A binder for this site on ORF26 of Fowl aviadenovirus A has to satisfy two kinds of surface at once. A loop near the amino terminus and a helix near the carboxyl terminus present aliphatic and aromatic side chains, while charged groups and backbone atoms around them call for polar partners. The problem is to cover the oily surface without cutting those polar groups off from hydrogen bonding. All structures and binding effects described here are inferred by computation, and none has been measured.

Target sequence: MLPPIGCDRLPEFDVVCPRDWIGFQSKCYYFSESESNWSEAEKFCRQQEAELAVPRSEEEKEFLLRQCGTGTNWLGVTRKSKDGADWVDASYDDYVPWYEIRGGGDCVYLNGDRVTSAYCDTQKLFVCSCQDSYSYWLENK

Starting design, a 94-residue minibinder: SEDEAALRLFEILESAPPEEVKDRVSPAELRWLERLSRGEASEELGERLRRVVERVRERNVERAASSPDRRVLRAFLRFATALYERGKARLEAR

## Design 1: Pro27Trp/Val72Gln

In the starting design, the binder's Pro27 rests against the target's Arg9 and Leu10, and its Val72 against Trp137 and Asn140. Pro27Trp/Val72Gln is predicted to be strongly deleterious, and the starting design remains the running best. The variant has no reliable pose from which to read contacts. Tryptophan may be too bulky for the proline's place, or glutamine a poor neighbor for the Trp137 ring.

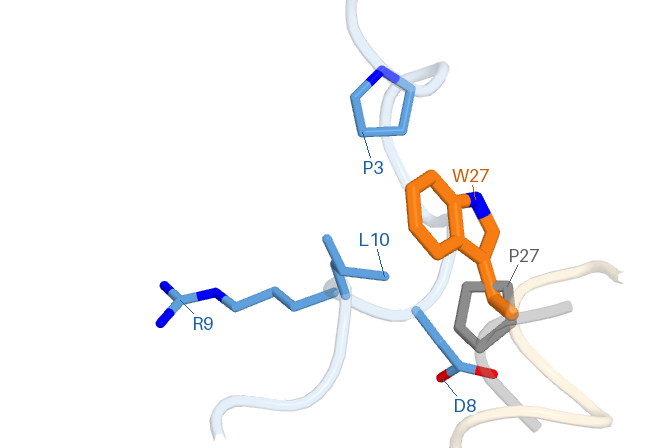
Pro27Trp beside target Pro3, Asp8, Arg9 and Leu10, with the old side chain gray, the new one orange and target residues blue. Throughout, dashed lines are the polar contacts of just the one model drawn; the text counts only contacts that most of the models share.

## Design 2: Arg74Ser/Leu83Phe

Binder Arg74 forms a salt bridge with target Glu49, while Leu83 lies against the target's Phe13 and Val16. With Arg74Ser/Leu83Phe, the design ranks worse and is set aside. Its placement is uncertain, but serine cannot supply the charge pair, and a rigid ring may fit less easily than leucine.

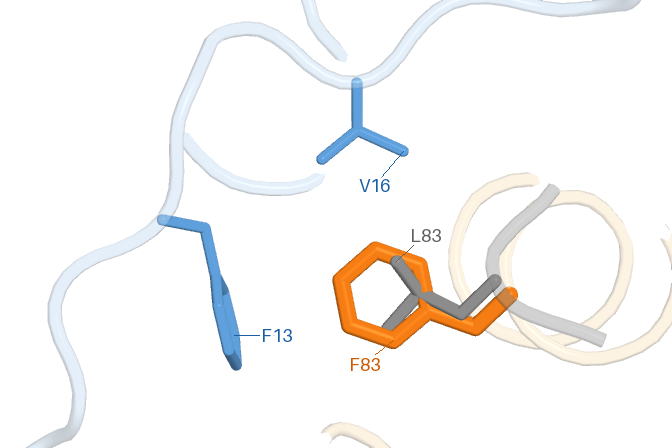
Leu83Phe with target Phe13 and Val16.

## Design 3: Arg78Asn/Ala82Val

The binder's Arg78 donates a hydrogen bond to the backbone of target Gln48, and Ala82 only grazes target Val16 and Cys17. Arg78Asn/Ala82Val is predicted to be beneficial and becomes the running best.

Val82 now sits against both Val16 and Cys17, whereas Asn78 gives up the hydrogen bond and just brushes target Glu49 and Ser133. Elsewhere on the binder, Arg71 gains packing and a hydrogen bond with target Tyr136, Pro27 reaches target Asp8, and Leu83 loses Val16. Valine's two extra methyl groups plausibly fill space that alanine leaves empty, although the two edits cannot be credited separately.

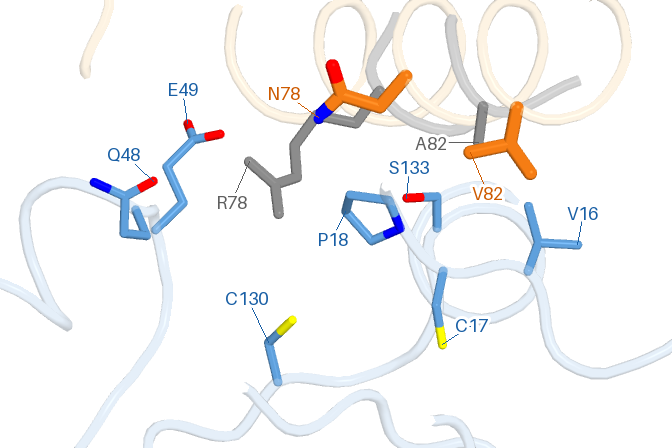
Ala82Val and Arg78Asn among target Val16, Cys17, Gln48, Glu49 and Ser133.

## Design 4: Glu43Arg/Leu83Met

Binder Glu43 has no lasting contact with the target, and Leu83 now touches only target Phe13. Glu43Arg/Leu83Met is far superior by the score, so both edits join Asn78 and Val82 in the running best.

Met83 spans Phe13 and Val16, while Arg43 stays out of the interface and binder Arg71 loses its hydrogen bond to target Tyr136. An unbranched, flexible chain may settle across the two residues more readily than leucine or phenylalanine. The charge reversal at position 43 could also contribute, in a way that contacts do not reveal.

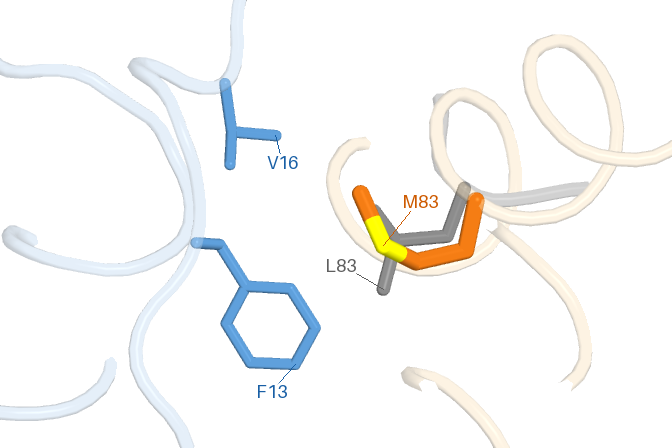
Leu83Met with target Phe13 and Val16.

## Design 5: Leu33Pro/Arg86Met

The binder's Leu33 lies at the fringe of target Phe13, and Arg86 hydrogen-bonds to the backbone of target Asp14 and Val15. Leu33Pro/Arg86Met is computed to be highly unfavorable and is dropped. No dependable pose emerges. Proline probably disturbs helix 3, and methionine cannot replace arginine's hydrogen bond donors.

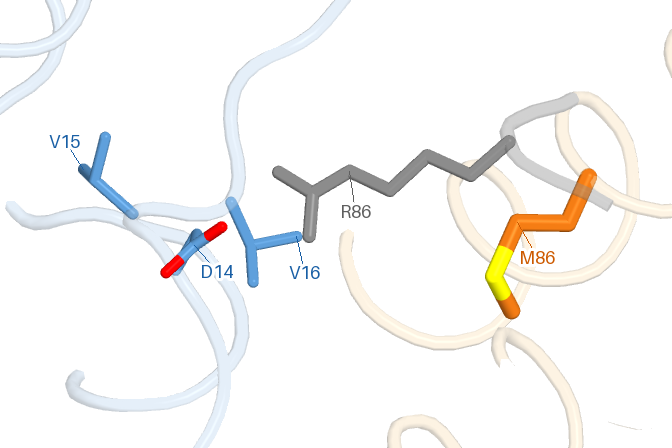
Arg86Met near target Asp14, Val15 and Val16, with the variant laid onto the earlier design's pose.

## Design 6: Lys22Asn/Ala75Leu

Binder Lys22 hydrogen-bonds to the backbone of target Trp137, Leu138 and Asn140, and lies along Trp137, Leu138 and Lys141. Binder Ala75 sits against target Tyr136 and Trp137. The design carrying Lys22Asn/Ala75Leu ranks far worse than the running best.

Asn22 retains only a hydrogen bond to Trp137 and contact with Lys141. Leu75 keeps Tyr136 but loses Trp137, and a salt bridge from binder Arg31 to target Asp8 does not compensate. Lysine's long reach and positive charge probably suit the carbonyls exposed at the end of the target helix, and leucine may be too large for alanine's place.

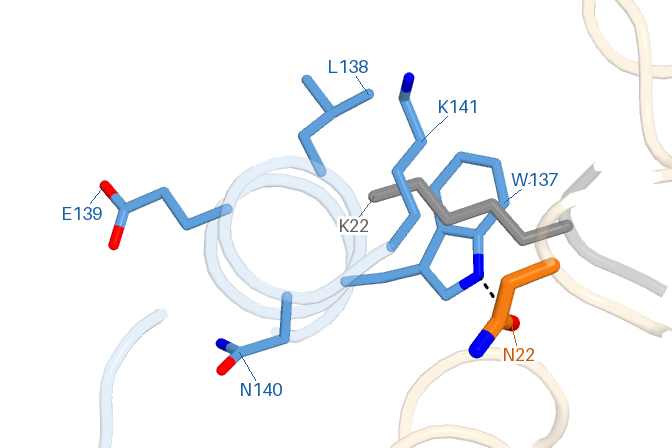
Lys22Asn beside target residues Trp137 through Lys141.

## Design 7: Val82Met/Glu85Pro

Val82 of the binder contacts target Val16, while Glu85 has no persistent partner in the running best. Val82Met/Glu85Pro is predicted to be severely damaging and is not kept. The pose is too uncertain to interpret. Proline lacks a backbone amide hydrogen and may distort helix 5, which carries much of the interface, so little can be concluded about Met82.

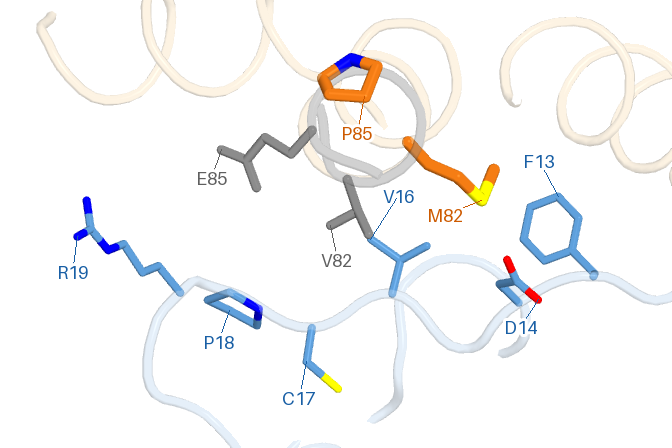
Val82Met and Glu85Pro near target Phe13, Val16, Cys17, Pro18 and Arg19.

## Design 8: Val25Lys/Arg74Gln

Binder Val25, in a loop, leans on target Trp137, and Arg74 pairs with target Glu49. By the score, Val25Lys/Arg74Gln is inferior, leaving the running best unchanged.

Lys25 reaches target Leu10 and Leu138 as well as Trp137, and binder Val21, Leu30 and Val72 also gain contacts. However, binder Lys22 loses its packing on Trp137 and its bonds to the Trp137 and Leu138 backbone, while Gln74 scarcely reaches Glu49. The added contacts seem not to repay the lost polar interactions.

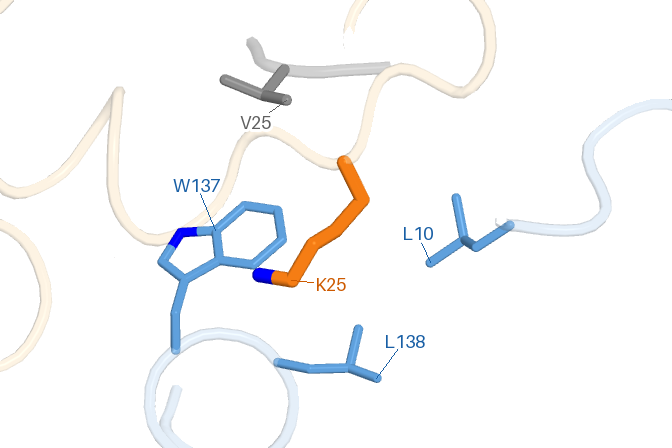
Val25Lys with target Leu10, Trp137 and Leu138, the old binder laid onto the new pose.

## Design 9: Arg31Gln/Glu34Leu

The binder's Arg31 skims target Pro11, and Glu34 rests on target Phe13. Arg31Gln/Glu34Leu is predicted to be neutral and is not carried forward. Gln31 makes fuller contact with Pro11, and Leu34 covers both Pro11 and Phe13. The contacts do not explain why this extra packing brings no gain.

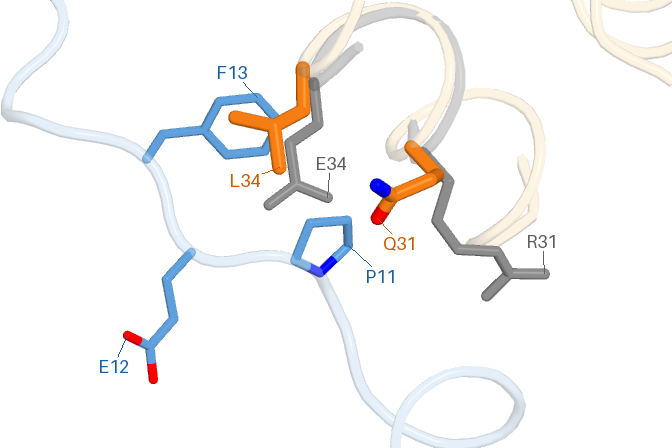
Glu34Leu and Arg31Gln beside target Pro11, Glu12 and Phe13.

## Design 10: Arg74Tyr/Glu85Trp

Binder Arg74 both lies against target Glu49 and pairs with its charge, whereas Glu85 holds no steady contact. Arg74Tyr/Glu85Trp is computed to be unfavorable and is discarded. Neither new ring engages the target consistently. The design gives up a salt bridge and gains no contact in return, which likely accounts for the decline.

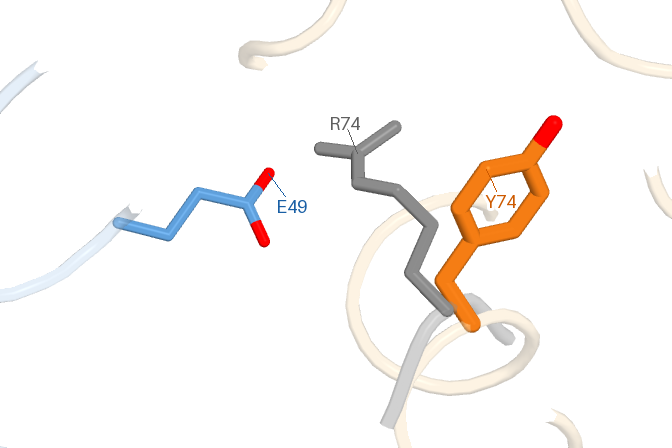
Arg74Tyr with target Glu49.

## Design 11: Leu33Phe/Arg86Gln

Leu33 of the binder makes marginal contact with target Phe13, and Arg86 bonds to the backbone of target Asp14 and Val15. Leu33Phe/Arg86Gln ranks worse, so the running best stands. Phe33 does meet Phe13, but Gln86 loses hold of the target loop. Glutamine can donate hydrogen bonds, yet it may lack the length and charge needed here.

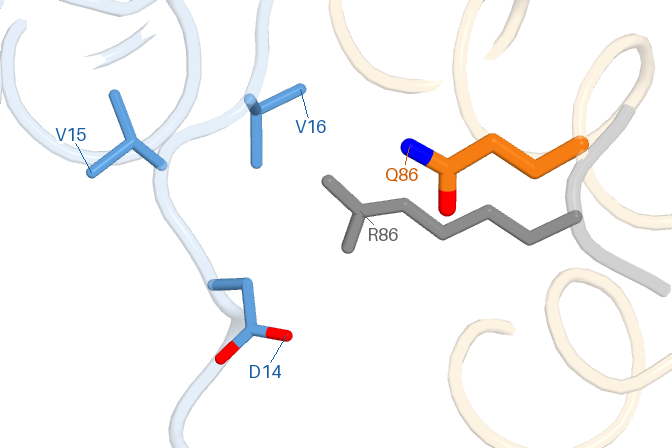
Arg86Gln near target Asp14, Val15 and Val16.

## Design 12: Leu30Lys/Phe79Tyr

Binder Leu30 nestles among target Pro11, Tyr134 and Trp137, and Phe79 among Phe13, Val16, Ser133 and Tyr134. Each thus bridges the target's loop and helix. Leu30Lys/Phe79Tyr is predicted to be strongly deleterious and is not adopted. No trustworthy pose is found. Both edits bring polar groups into largely nonpolar surroundings, where shedding their water would probably be costly.

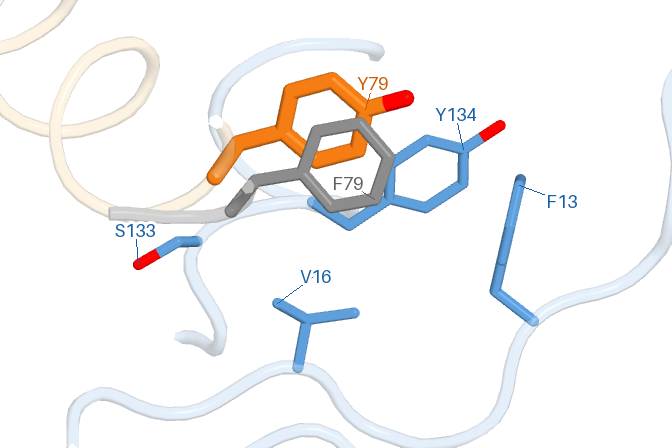
Phe79Tyr with target Phe13, Val16, Ser133 and Tyr134.

## Design 13: Leu33Lys/Glu34Gln

The binder's Leu33 and Glu34 both adjoin target Phe13, the former only lightly. Leu33Lys/Glu34Gln proves far inferior by the score and is dropped, with no well-defined pose. Since position 34 accepts leucine in design 9, suspicion falls on Lys33, which may put charge near Phe13 or unsettle the binder's own fold.

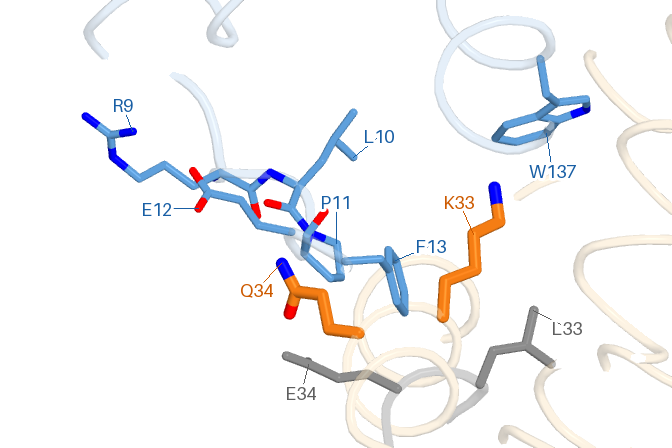
Leu33Lys and Glu34Gln near target Leu10, Pro11, Phe13 and Trp137, with the variant laid onto the earlier design's pose.

## Design 14: Leu33Phe/Phe79Tyr

Binder Leu33 grazes target Phe13, while Phe79 contacts Phe13, Val16, Ser133 and Tyr134. Leu33Phe/Phe79Tyr is predicted to be damaging and does not replace the running best.

Phe33 only brushes Phe13 this time. Tyr79 loses Ser133 but keeps its other neighbors, and binder Arg71 regains its hydrogen bond to target Tyr136. The added hydroxyl may shift the ring, though Phe33 could share the blame. The milder decline than in design 12 suggests that Leu30Lys adds a penalty there.

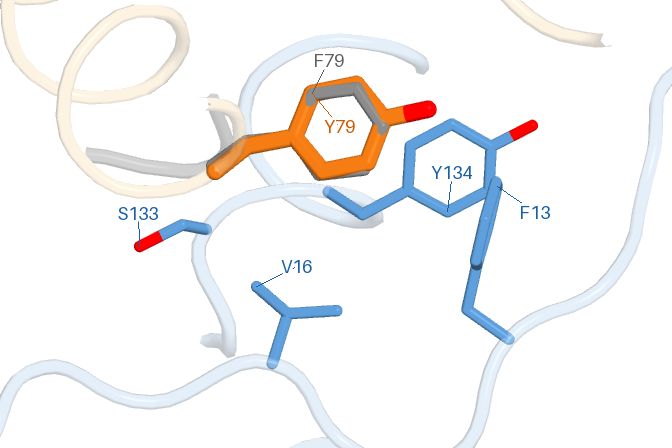
Phe79Tyr among target Phe13, Val16, Ser133 and Tyr134.

## Design 15: Lys22Leu/Arg86Leu

Binder Lys22 bonds to the target backbone at Trp137, Leu138 and Asn140, and Arg86 does so at Asp14 and Val15. Computed to be highly unfavorable, Lys22Leu/Arg86Leu is set aside. Its pose cannot be assigned reliably. Leucine has no side-chain donors, so the binder presumably loses a polar anchor on each side of the site.

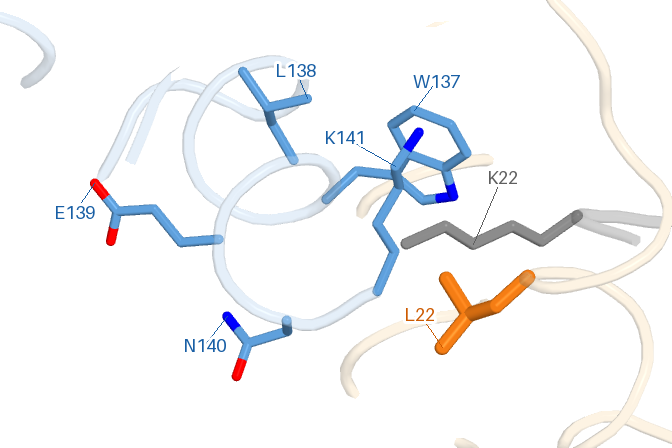
Lys22Leu beside target residues Trp137 through Lys141.

## Design 16: Lys22Phe/Arg74Lys

The binder's Lys22 caps the end of the target helix around Trp137, and Arg74 pairs with target Glu49. Lys22Phe/Arg74Lys ranks worse and is not retained.

Lys74 preserves the salt bridge. Phe22 touches target Trp137 and Lys141 but makes none of lysine's hydrogen bonds. Binder Arg71 gains bonds to target Tyr136 and the Glu49 backbone, and Val72 reaches Trp137. With the charge pair intact, the missing bonds at position 22 are the likelier cause.

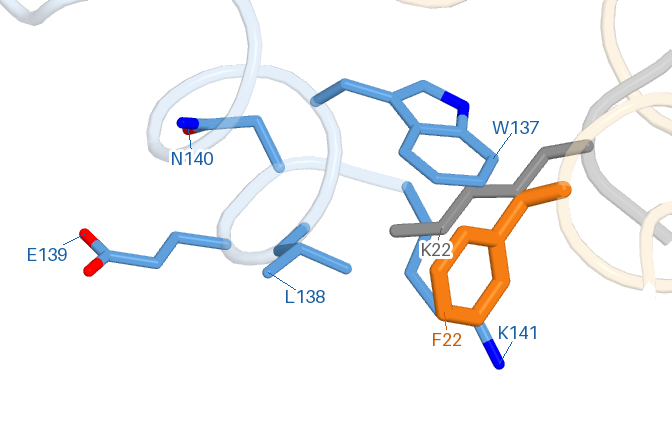
Lys22Phe with target Trp137, Leu138, Asn140 and Lys141.

## Design 17: Val72Ser/Glu85Pro

Binder Val72 sits against target Asn140, and Glu85 has no regular partner. Val72Ser/Glu85Pro is predicted to be severely damaging, and the running best is unchanged. The complex lacks a credible pose. As in design 7, proline may distort helix 5, obscuring any cost of the smaller, polar serine.

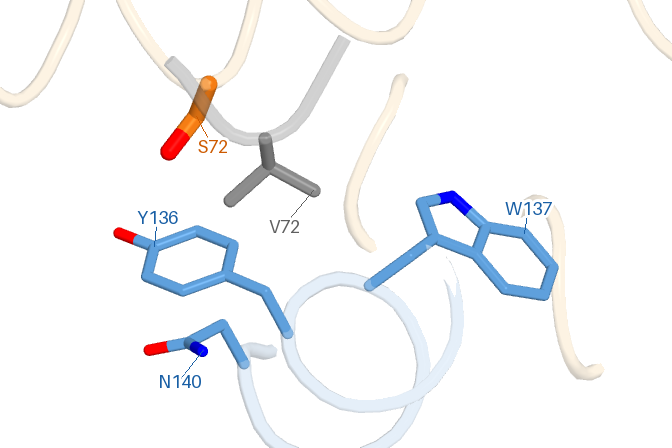
Val72Ser near target Tyr136, Trp137 and Asn140, with the variant laid onto the earlier design's pose.

## What the site asks of a binder

The best overall is design 4, carrying Glu43Arg/Arg78Asn/Ala82Val/Leu83Met. It ranks far better than the starting design, and its interface is predicted with confidence.

Final sequence: SEDEAALRLFEILESAPPEEVKDRVSPAELRWLERLSRGEASRELGERLRRVVERVRERNVERAASSPDRRVLRAFLNFATVMYERGKARLEAR

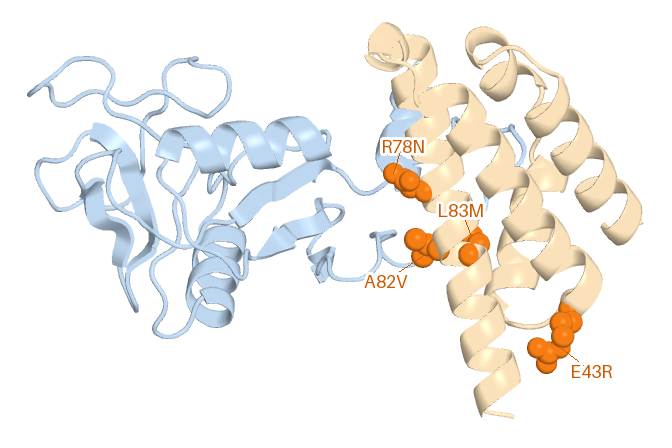
The whole final complex, with the target pale blue, the binder pale orange and side chains that differ from the start as orange spheres.

The predictions favor a nonpolar center joining the target's loop to its helix. Binder Leu30 and Phe79 bridge the two, Val25, Ala75 and Phe76 surround target Trp137, and Pro27 and Val72 meet target Leu10 and Asn140. Over target Val16 and Phe13, the favored binder residues are a compact valine at position 82 and a flexible methionine at 83. Because every edit came with a partner, these individual preferences remain inferences.

At the rim, the predictions favor long, positively charged side chains. Binder Lys22 serves the backbone at the end of the target helix, Arg86 serves the backbone of target Asp14 and Val15, and Arg71 and Arg74 pair with target Glu49, where lysine at 74 can also form the bridge. Binder Asp69 supplies the opposite charge for target Lys141, while positions 31 and 34 appear more permissive.

The predictions disfavor proline substitutions within helices 3 and 5, polar groups at positions 30 and 79, and trading the rim's hydrogen bonds and salt bridges for extra packing.